# Designing a nanobody against soluble cytochrome b562

The target is soluble cytochrome b562 from Bowmanella: MCNKWLKQGLCAVLMVSATSALADARPDHYQGQQADSLEQAMTNLVSYNAKLKTVLAKSSLSLEDMAHIHELTYSLENALQRLDVELDSLAATLEEVHIGSEKAQSEQVKSQGQKYLKHAETLLQSGR

The starting nanobody, numbered sequentially rather than by an antibody scheme: EVQLVESGGGLVQAGGSLRLSCVASGISIRGKNLAWYRQPPGNERDWVATIDIWGTTYADSVKGRFTVSRDNAKNTLYLQMNSLEPEDTATYYCWDARRKIWGQGTLVTVSS

Predicted complex (target, then binder):
């Protein structure tokens, strides 16, 4: 009953009539920092992990600390979701290279291989 | 279970247009790497086009004539084929490289 809401730290009793409100539709819901690129996602992970580390270093956590941590997790989740999409796309592109190489399809291998290298280089630069 | 189902194939005259659909079930296509391939009669499957988070890419033989797109709300990948030539006659497949899943194919026949 709480599967979807537990990911966002909320639990709700589901009744009838679903409203398809995917990202951040709840009126009082903190949306967190967006990550519109791999570079931004990595930067956000570093920044928000540092904030989370500071709060967790306290000997006890107040209700305000819990609310702050809850907000930080939205920004961290956004960054992780972007990273997941970027890595999935790299893996898929590499599979296209693999398939093309098995069938000696030079055009596919060259096109997808150059795409893979271009975006993989961005990943390596962002991880520095 | 993830499935891809192509449709929209048929007989079309040279110079004509056709739009193929690939409906996905069991997975959202948003942000996914999806591709079109085609298999001419008696030949191997050839790559046609790919769509992913970075855009679209096309085989040289179809550039400027074919356009791949997706409608996330309908969970559907499209291939718009314009200026069709008899050499475009093939069974067209959609492909999800991450899941290694092919659709069943839809036949396109271009008559001269």
């Amino acid at each position: 009953m709480c599967n979807k809401w537990l990911k966002q730290g909320l639990c709700a009793v589901l009744m009838v009539s679903a409203t398809s409100a995917l990202a951040d539709a709840r009126p009082d819901h903190y949306q967190g920092q967006q990550a519109d690129s791999l570079e931004q996602a990595m930067t956000n992970l570093v920044s928000y992990n540092a904030k989370l580390k500071t709060v967790l270093a306290k000997s006890s956590l107040s209700l305000e600390d819990m609310a702050h941590i809850h907000e930080l997790t939205y920004s961290l989740e956004n960054a992780l979701q972007r990273l997941d999409v970027e890595l999935d796309s790299l893996a898929a592109t590499l599979e296209e290279v693999h398939i093309g190489s098995e069938k000696a399809q030079s055009e596919q291998v060259k096109s997808q291989g150059q795409k893979y290298l271009k975006h993989a280089e961005t990943l390596l630069q962002s991880g520095r | 279970e993830v499935q891809l189902v192509e449709s929209g194939g048929g007989l079309v005259q040279a110079g004509g247009s056709l739009r193929l659909s690939c409906v996905a079930s069991g997975i959202s296509i948003r942000g996914k790497n999806l591709a079109w391939y085609r298999q001419p009669p008696g030949n191997e499957r050839d790559w046609v086009a790919t769509i992913d988070i970075w855009g679209t890419t096309y085989a040289d033989s179809v550039k400027g004539r074919f356009t791949v797109s997706r409608d996330n709300a309908k969970n559907t990948l499209y291939l718009q084929m314009n200026s069709l030539e008899p050499e475009d006659t093939a069974t067209y497949y959609c492909w999800d490289a991450r899941r290694k899943i092919w659709g069943q194919g839809t036949l396109v026949t271009v008559s001269s």

All structures and binding effects described here are computed predictions, not measurements.

## 1. Ile53Tyr/Thr57Glu/Tyr58His/Trp95Lys

Is the binder weaker or stronger with Ile53Tyr/Thr57Glu/Tyr58His in CDR2 and Trp95Lys in CDR3? Weaker, by prediction, so the starting design remains the incumbent, the best design so far. Neither binder can be placed reliably on the target, so no contact explains the loss.

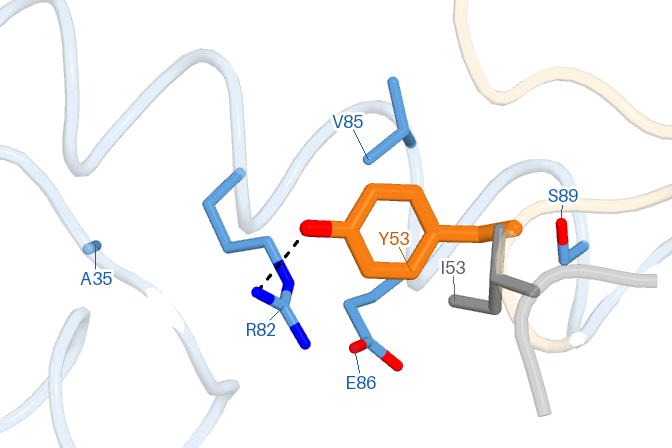
Ile53Tyr near target Arg82, Val85, Glu86 and Ser89, with the old side chain gray, the new one orange and target residues blue, as in every close-up. These views use one predicted model apiece and draw its polar contacts as dashes; the discussion ignores those that don't recur across predictions.

## 2. Tyr58Asp

True or false: Tyr58Asp would boost the binder's predicted affinity. False; it stays about level, and the incumbent stands. Whether this CDR2 position holds an aromatic ring or a small acid, the binding arrangement remains uncertain.

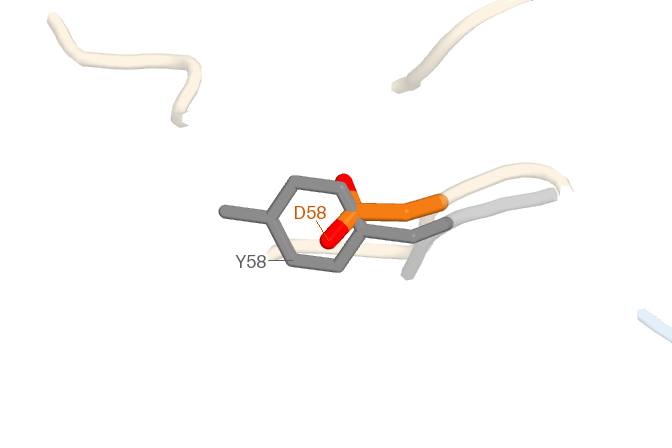
Tyr58Asp, with no target residue near enough to draw.

## 3. Asp52Leu

Could Asp52Leu weaken the interaction with the target? Yes, it is predicted to, and the change is dropped. CDR2 trades a negative charge for a hydrophobic side chain, but without a dependable structure of either complex, the cause stays open.

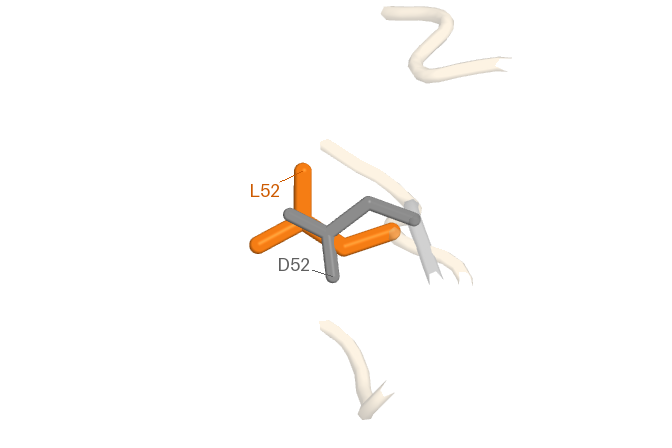
Asp52Leu, with the old binder laid onto the new pose and no target residue within drawing range.

## 4. Gly55Asp

Does binding go up, go down or stay flat after Gly55Asp? Up, in the prediction, and this variant becomes the incumbent. The glycine version has no clear placement on the target, whereas the new binder does, with Asp55 in CDR2 forming a salt bridge to Lys115 on a target helix. Glycine has no side chain to offer that lysine, so the added charge pair plausibly helps anchor the loop.

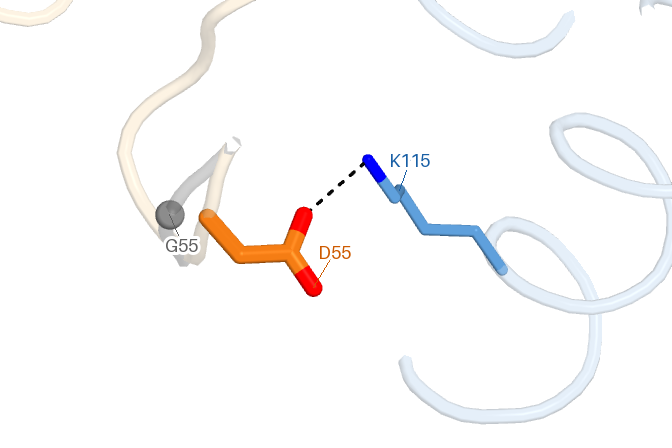
Gly55Asp with target Lys115.

## 5. Gly31Asn

Weaker or stronger: the binder with Gly31Asn? It is predicted to be stronger, so Asn31 is carried forward alongside Asp55. In CDR1, Gly31 only grazes target Ser89, while Asn31 rests against target Val85. The side chain probably helps by covering helix surface that glycine cannot reach.

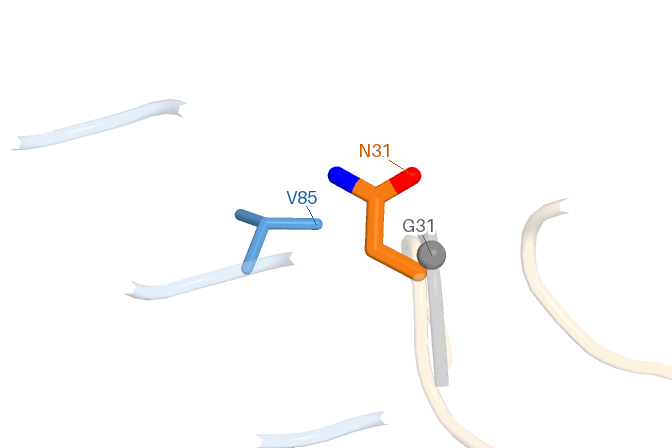
Gly31Asn beside target Val85.

## 6. Asn31Leu

True or false: Asn31Leu would raise affinity for the target. False; predicted affinity goes down, and Asn31 stays. Leucine seems a natural hydrophobic partner for target Val85, but both side chains lie against that valine, so the contacts do not explain the difference. Perhaps this CDR1 position is partly exposed to water and suits a polar amide better.

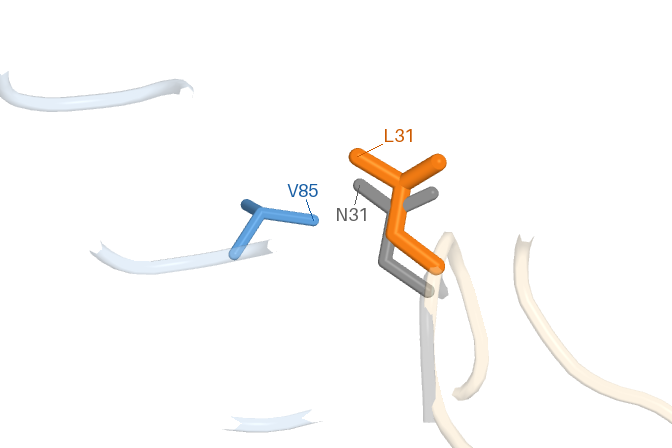
Asn31Leu beside target Val85.

## 7. Asp55Gly

Could Asp55Gly loosen the binder's hold? Yes, the modelled interaction weakens, and the incumbent keeps Asp55. Returning to glycine removes the salt bridge to target Lys115. Farther away, binder Asn33 loses its hydrogen bond to target Thr93, and binder Trp95 comes off target Glu95 and Glu96. One charge pair in CDR2 thus appears to help seat the other two loops.

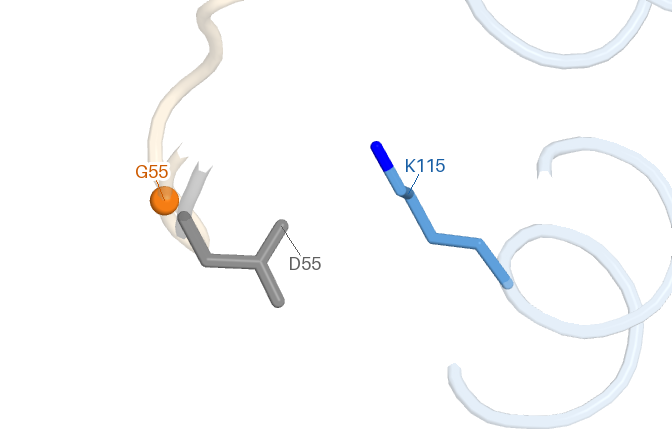
Asp55Gly with target Lys115.

## 8. Lys32Leu/Asp52Arg/Ile53Leu/Trp95Glu

Up, down or flat: binding after Lys32Leu/Asp52Arg/Ile53Leu/Trp95Glu? Far down, by prediction, and the variant is discarded.

In the incumbent, Lys32 brushes target Asp88, Asp52 forms a salt bridge with target Lys115, Ile53 sits on target Val85, Glu86 and Ser89, and Trp95 covers target Glu95, Glu96 and Ile99. With all three loops altered, no reliable placement remains. Arginine facing a lysine and glutamate facing glutamates both suggest repulsion, though no change is isolated.

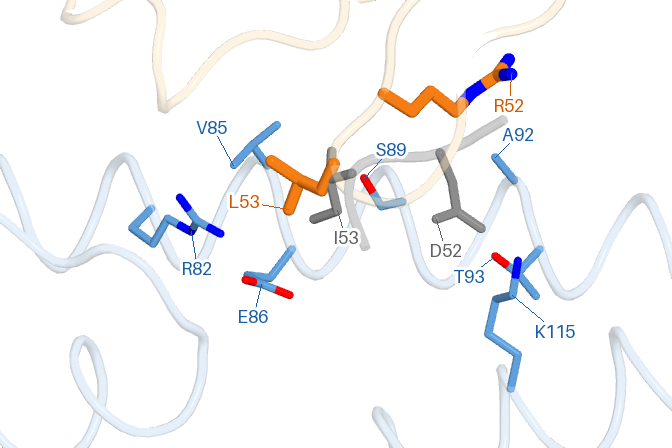
Ile53Leu and Asp52Arg among target residues including Val85, Glu86, Ser89 and Lys115.

## 9. Thr50Ala/Trp54Arg/Asp55Ala/Arg98Ser

Is the binder weaker or stronger with Thr50Ala/Trp54Arg/Asp55Ala/Arg98Ser? Much weaker, as computed, so the incumbent stands.

Its Thr50 hydrogen-bonds to target Glu96, and its Trp54 lies against target Ser89, Leu90, Lys115 and His119 while hydrogen-bonding to Glu86 and His119. Binder Asp55 and Arg98 form salt bridges with target Lys115 and Asp88, respectively. The variant gives up a hydroxyl, a ring system and both charge pairs, which together may explain why it has no well-defined position on the target.

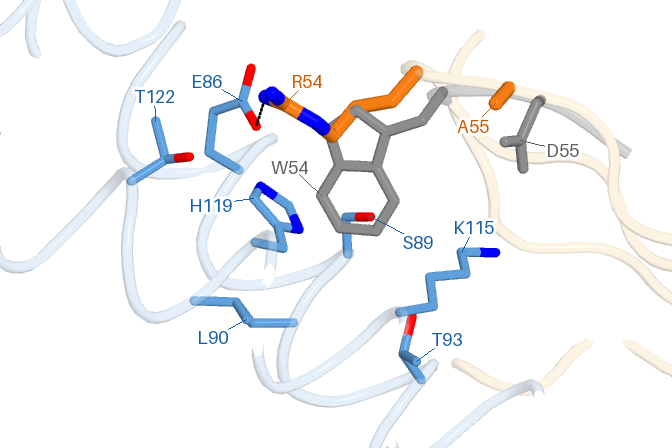
Trp54Arg and Asp55Ala near target Glu86, Ser89, Leu90, Lys115 and His119.

## 10. Trp54Glu/Ala59Tyr

True or false: Trp54Glu/Ala59Tyr in CDR2 would boost affinity. False; predicted affinity falls sharply, and neither change is kept.

Binder Glu54 finds a salt bridge with target Arg82 but gives up tryptophan's packing and hydrogen bonds. Binder Tyr59 leans on target Glu107, which alanine hardly reaches. Elsewhere, binder Tyr37 gains target Glu96 and Ile99, while binder Thr50 loses Glu96 and binder Trp95 loses target Glu95. The new contacts apparently cannot replace a broad ring spanning two helical stretches, although Tyr59 may share the blame.

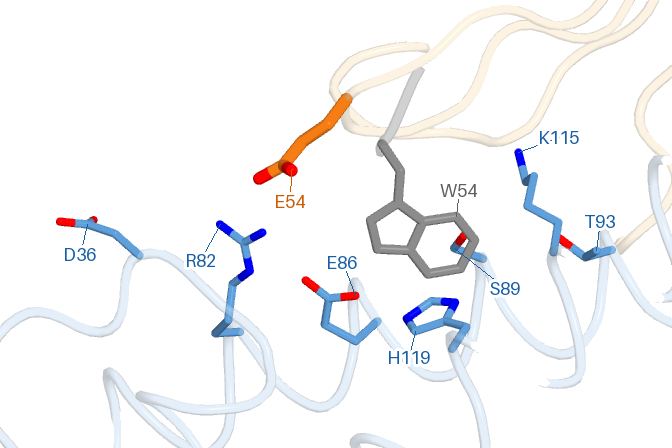
Trp54Glu with target Arg82, Glu86, Ser89, Lys115 and His119.

## 11. Asp55Gly/Ala97Tyr

Could Asp55Gly/Ala97Tyr weaken the interaction? Yes, the predicted loss is large, and the incumbent stays. Its Asp55 pairs with target Lys115 and its Ala97, in CDR3, nestles against target Ala92, but the variant cannot be positioned with confidence. Asp55Gly alone costs less in variant 7, which suggests that tyrosine adds harm, perhaps by being too bulky for the space beside Ala92.

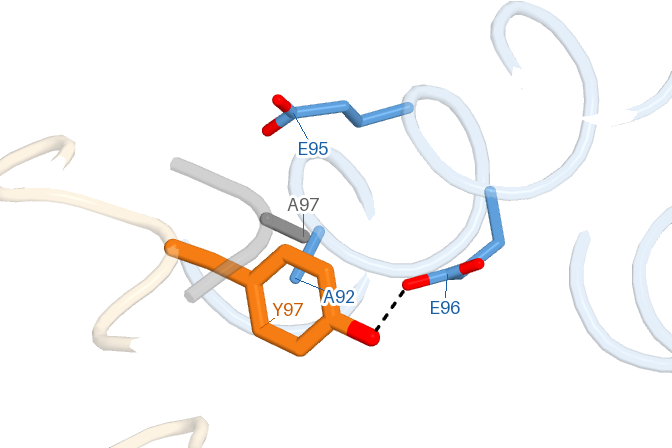
Ala97Tyr near target Ala92, Glu95 and Glu96.

## 12. Asn33Asp

Does Asn33Asp send binding up or down, or leave it flat? Down, in the model, so the change is dropped. In CDR1, Asn33 hydrogen-bonds to target Ser89 and Thr93 and touches Ala92. Aspartate retains Ser89 and Ala92 but loses the Thr93 bond, and binder Trp95 slips off target Glu96. A carboxylate lacks the amide's hydrogen-bond donor, and its charge is probably unwelcome near Glu96.

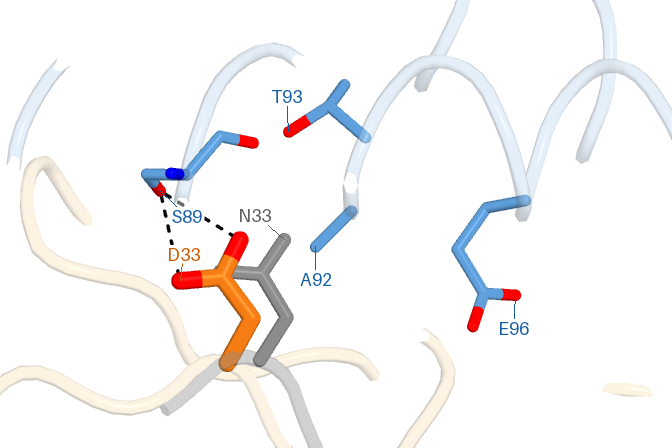
Asn33Asp with target Ser89, Ala92, Thr93 and Glu96.

## 13. Asp52Gln/Asp55Tyr/Thr57Ser/Lys100Ile

Weaker or stronger: the binder with Asp52Gln/Asp55Tyr/Thr57Ser/Lys100Ile? Far weaker is the prediction, and nothing carries forward.

The incumbent's Asp52 and Asp55 both pair with target Lys115, its Thr57 hydrogen-bonds to target Gln112, and its Lys100 in CDR3 forms a salt bridge with target Glu95. The variant yields no trustworthy arrangement. Removing both acids around Lys115 is a likely contributor, but cannot be separated from the other changes.

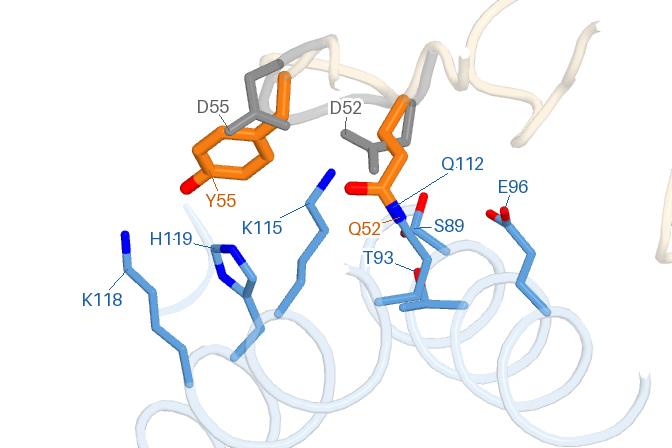
Asp52Gln and Asp55Tyr, laid onto the earlier design's pose, near target Gln112, Lys115, Lys118 and His119.

## 14. Asn31Gly/Lys32Arg/Trp54Tyr/Arg98Asn

True or false: Asn31Gly/Lys32Arg/Trp54Tyr/Arg98Asn would improve affinity. False; computed affinity drops, and the incumbent holds.

In CDR1, Gly31 loses target Val85, and Arg32 has no lasting contact where lysine skims target Asp88. Binder Tyr54 still hydrogen-bonds to target Glu86 and touches His119, but lacks tryptophan's reach over Ser89, Leu90 and Lys115. Binder Asn98 replaces the salt bridge to target Asp88 with a hydrogen bond to its backbone, and binder Trp95 leaves target Glu95 and Glu96. Thinner packing overall may account for the result.

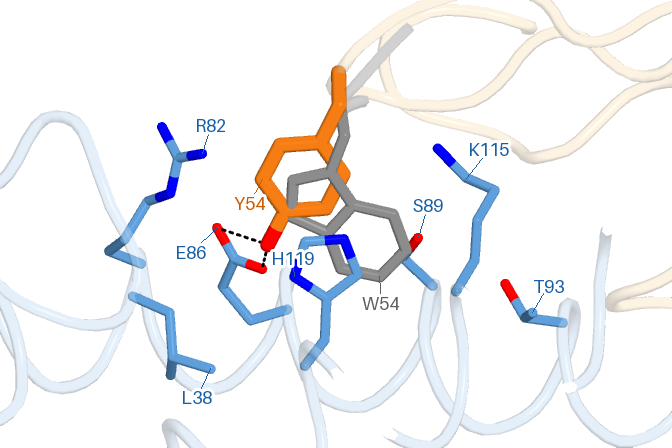
Trp54Tyr near target Glu86, Ser89, Lys115 and His119.

## 15. Asp55Gly/Thr56Asp

Could Asp55Gly/Thr56Asp, which moves an acid one step along CDR2, weaken the interaction? Yes, it is expected to, and the variant is set aside. Like the threonine it replaces, Asp56 has no stable target partner, while Gly55 loses the bridge to target Lys115. Framework Trp47 gains target Ser111, but binder Asn33 and Trp95 shed the same contacts as in variant 7. The position of the charge seems to matter more than the loop's net charge.

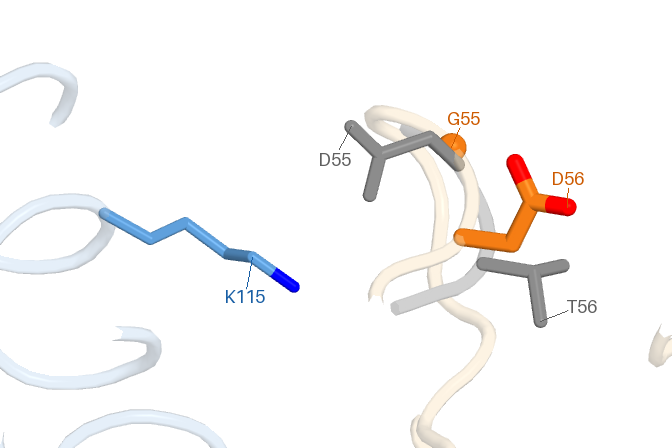
Asp55Gly and Thr56Asp with target Lys115.

## 16. Ile53Tyr

Up, down or flat: binding after Ile53Tyr alone? Steeply down, by prediction, so Ile53 stays. This CDR2 isoleucine fits against target Val85, Glu86 and Ser89, and with tyrosine the binder's placement becomes uncertain. The longer, rigid ring probably cannot fit so close to the helix.

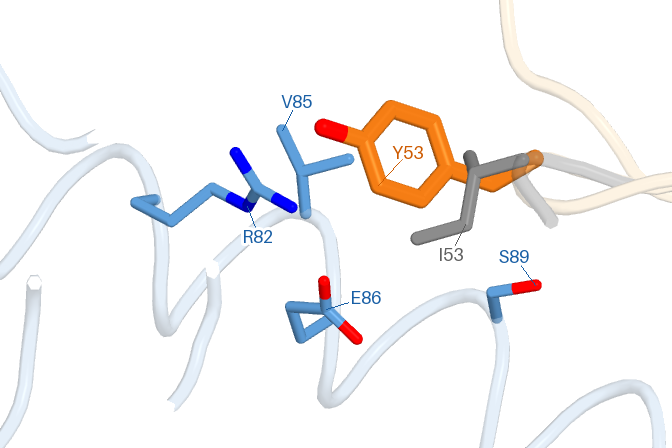
Ile53Tyr with target Arg82, Val85, Glu86 and Ser89.

## 17. Thr57Asp/Arg98Asn

Is the binder weaker or stronger with Thr57Asp/Arg98Asn? Stronger, as modelled, and both changes enter the incumbent.

In CDR2, Asp57 keeps threonine's hydrogen bond to target Gln112 and joins binder Asp52 and Asp55 in pairing with target Lys115. In CDR3, Asn98 exchanges arginine's salt bridge to target Asp88 for a hydrogen bond and still touches Ala92. Binder Lys32 now forms a salt bridge with Asp88, while binder Trp54 loses its hydrogen bond to target His119. The extra acid at Lys115 is an appealing explanation, but neither change is tested alone.

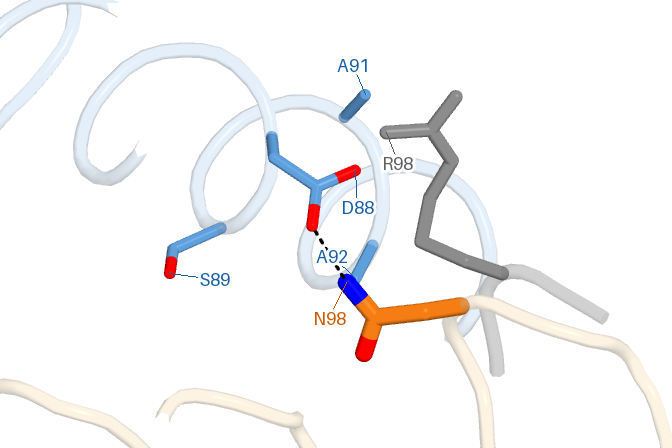
Arg98Asn with target Asp88, Ser89, Ala91 and Ala92.

## 18. Ala59Val

True or false: Ala59Val would boost affinity. False; predicted affinity stays roughly level, and the incumbent is unchanged. This CDR2 valine presses on target Glu107, which alanine only skims, and framework Trp47 gains target Ser111. However, the backbone hydrogen bond from binder Arg45 to target Gln105 disappears, as does the contact of binder Trp95 with target Glu96. The gains and losses may cancel.

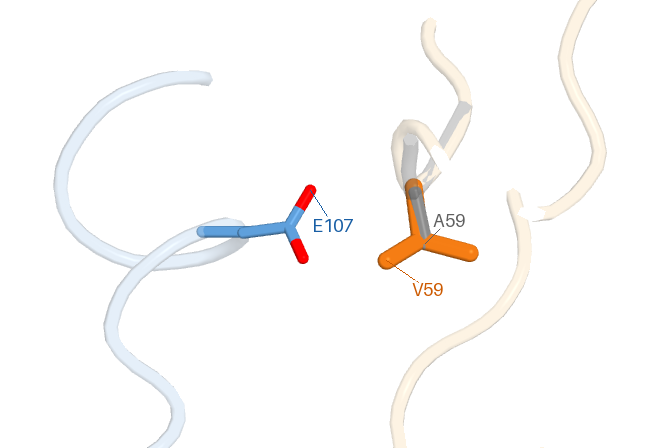
Ala59Val beside target Glu107.

## 19. Asn33Val/Ala59Val/Arg99Asn/Lys100Asn

Could Asn33Val/Ala59Val/Arg99Asn/Lys100Asn weaken the interaction? Unlikely; it is predicted to strengthen it, and this variant becomes the incumbent.

Binder Val33 gives up asparagine's hydrogen bonds to target Thr93 and Glu96, but stays against Ala92 and now lies along Glu96. Binder Val59 reaches target Glu107, and binder Thr50 gains target Gln112. In CDR3, position 99 has no consistent partner before or after, and Asn100 loses lysine's contact with target Glu95. Binder Lys32 and Asn98 lose their bonds to target Asp88, as does binder Arg45 to target Gln105.

Closer packing may outweigh these polar losses. Ala59Val alone makes little difference, so the gain seems to need at least one of the other changes.

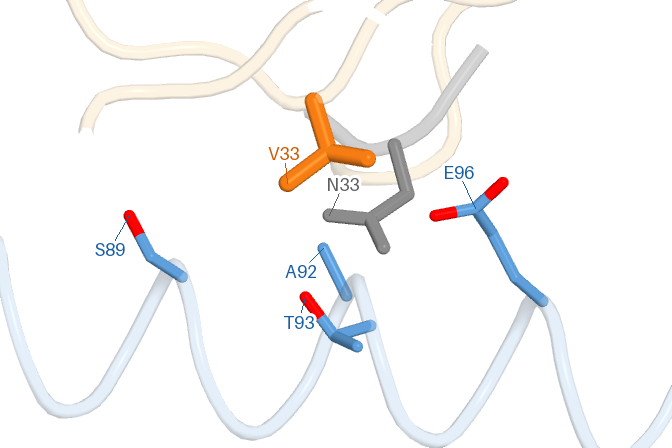
Asn33Val with target Ser89, Ala92, Thr93 and Glu96.

## What the target asks of a binder

Variant 19 is the best design overall, carrying Gly31Asn/Asn33Val/Gly55Asp/Thr57Asp/Ala59Val/Arg98Asn/Arg99Asn/Lys100Asn. It is predicted to bind far better than the start, with moderate confidence in the modelled interface.

Its sequence: EVQLVESGGGLVQAGGSLRLSCVASGISIRNKVLAWYRQPPGNERDWVATIDIWDTDYVDSVKGRFTVSRDNAKNTLYLQMNSLEPEDTATYYCWDANNNIWGQGTLVTVSS

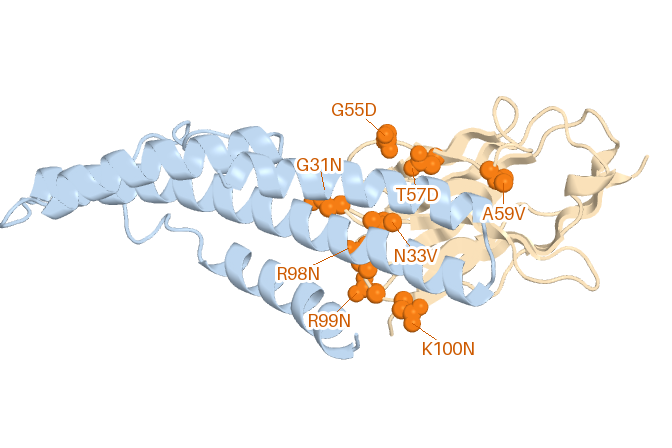
The whole final complex, with the target pale blue, the binder pale orange and side chains that differ from the start as orange spheres.

The predictions favor an interface built around CDR2. Binder aspartates at 52, 55 and 57 surround target Lys115, with the clearest evidence for Asp55. Beside them, binder Ile53 supplies a branched aliphatic side chain for target Val85, Glu86 and Ser89, and binder Trp54 a broad ring reaching target Leu90 and His119. Binder Thr50 offers a hydrogen bond to target Glu96.

In CDR1, the predictions prefer Asn31 to glycine or leucine against target Val85, and a neutral residue at 33 to aspartate. In CDR3, the favored design keeps the large Trp95 over target Glu95, Glu96 and Ile99, and the small Ala97 and neutral Asn98 against target Ala92. Binder Val59 and framework Tyr37, Asp46, Trp47 and Asp60 extend the interface across target Gln105, Glu107, Gln108 and Ser111.

The predictions argue against removing or shifting the binder's acid at 55, putting tyrosine at 53 or placing aspartate at 33. Less directly, since these changes come in groups, they also discourage replacing Trp54 or Trp95, reversing the charge at 52 and adding bulk at 97.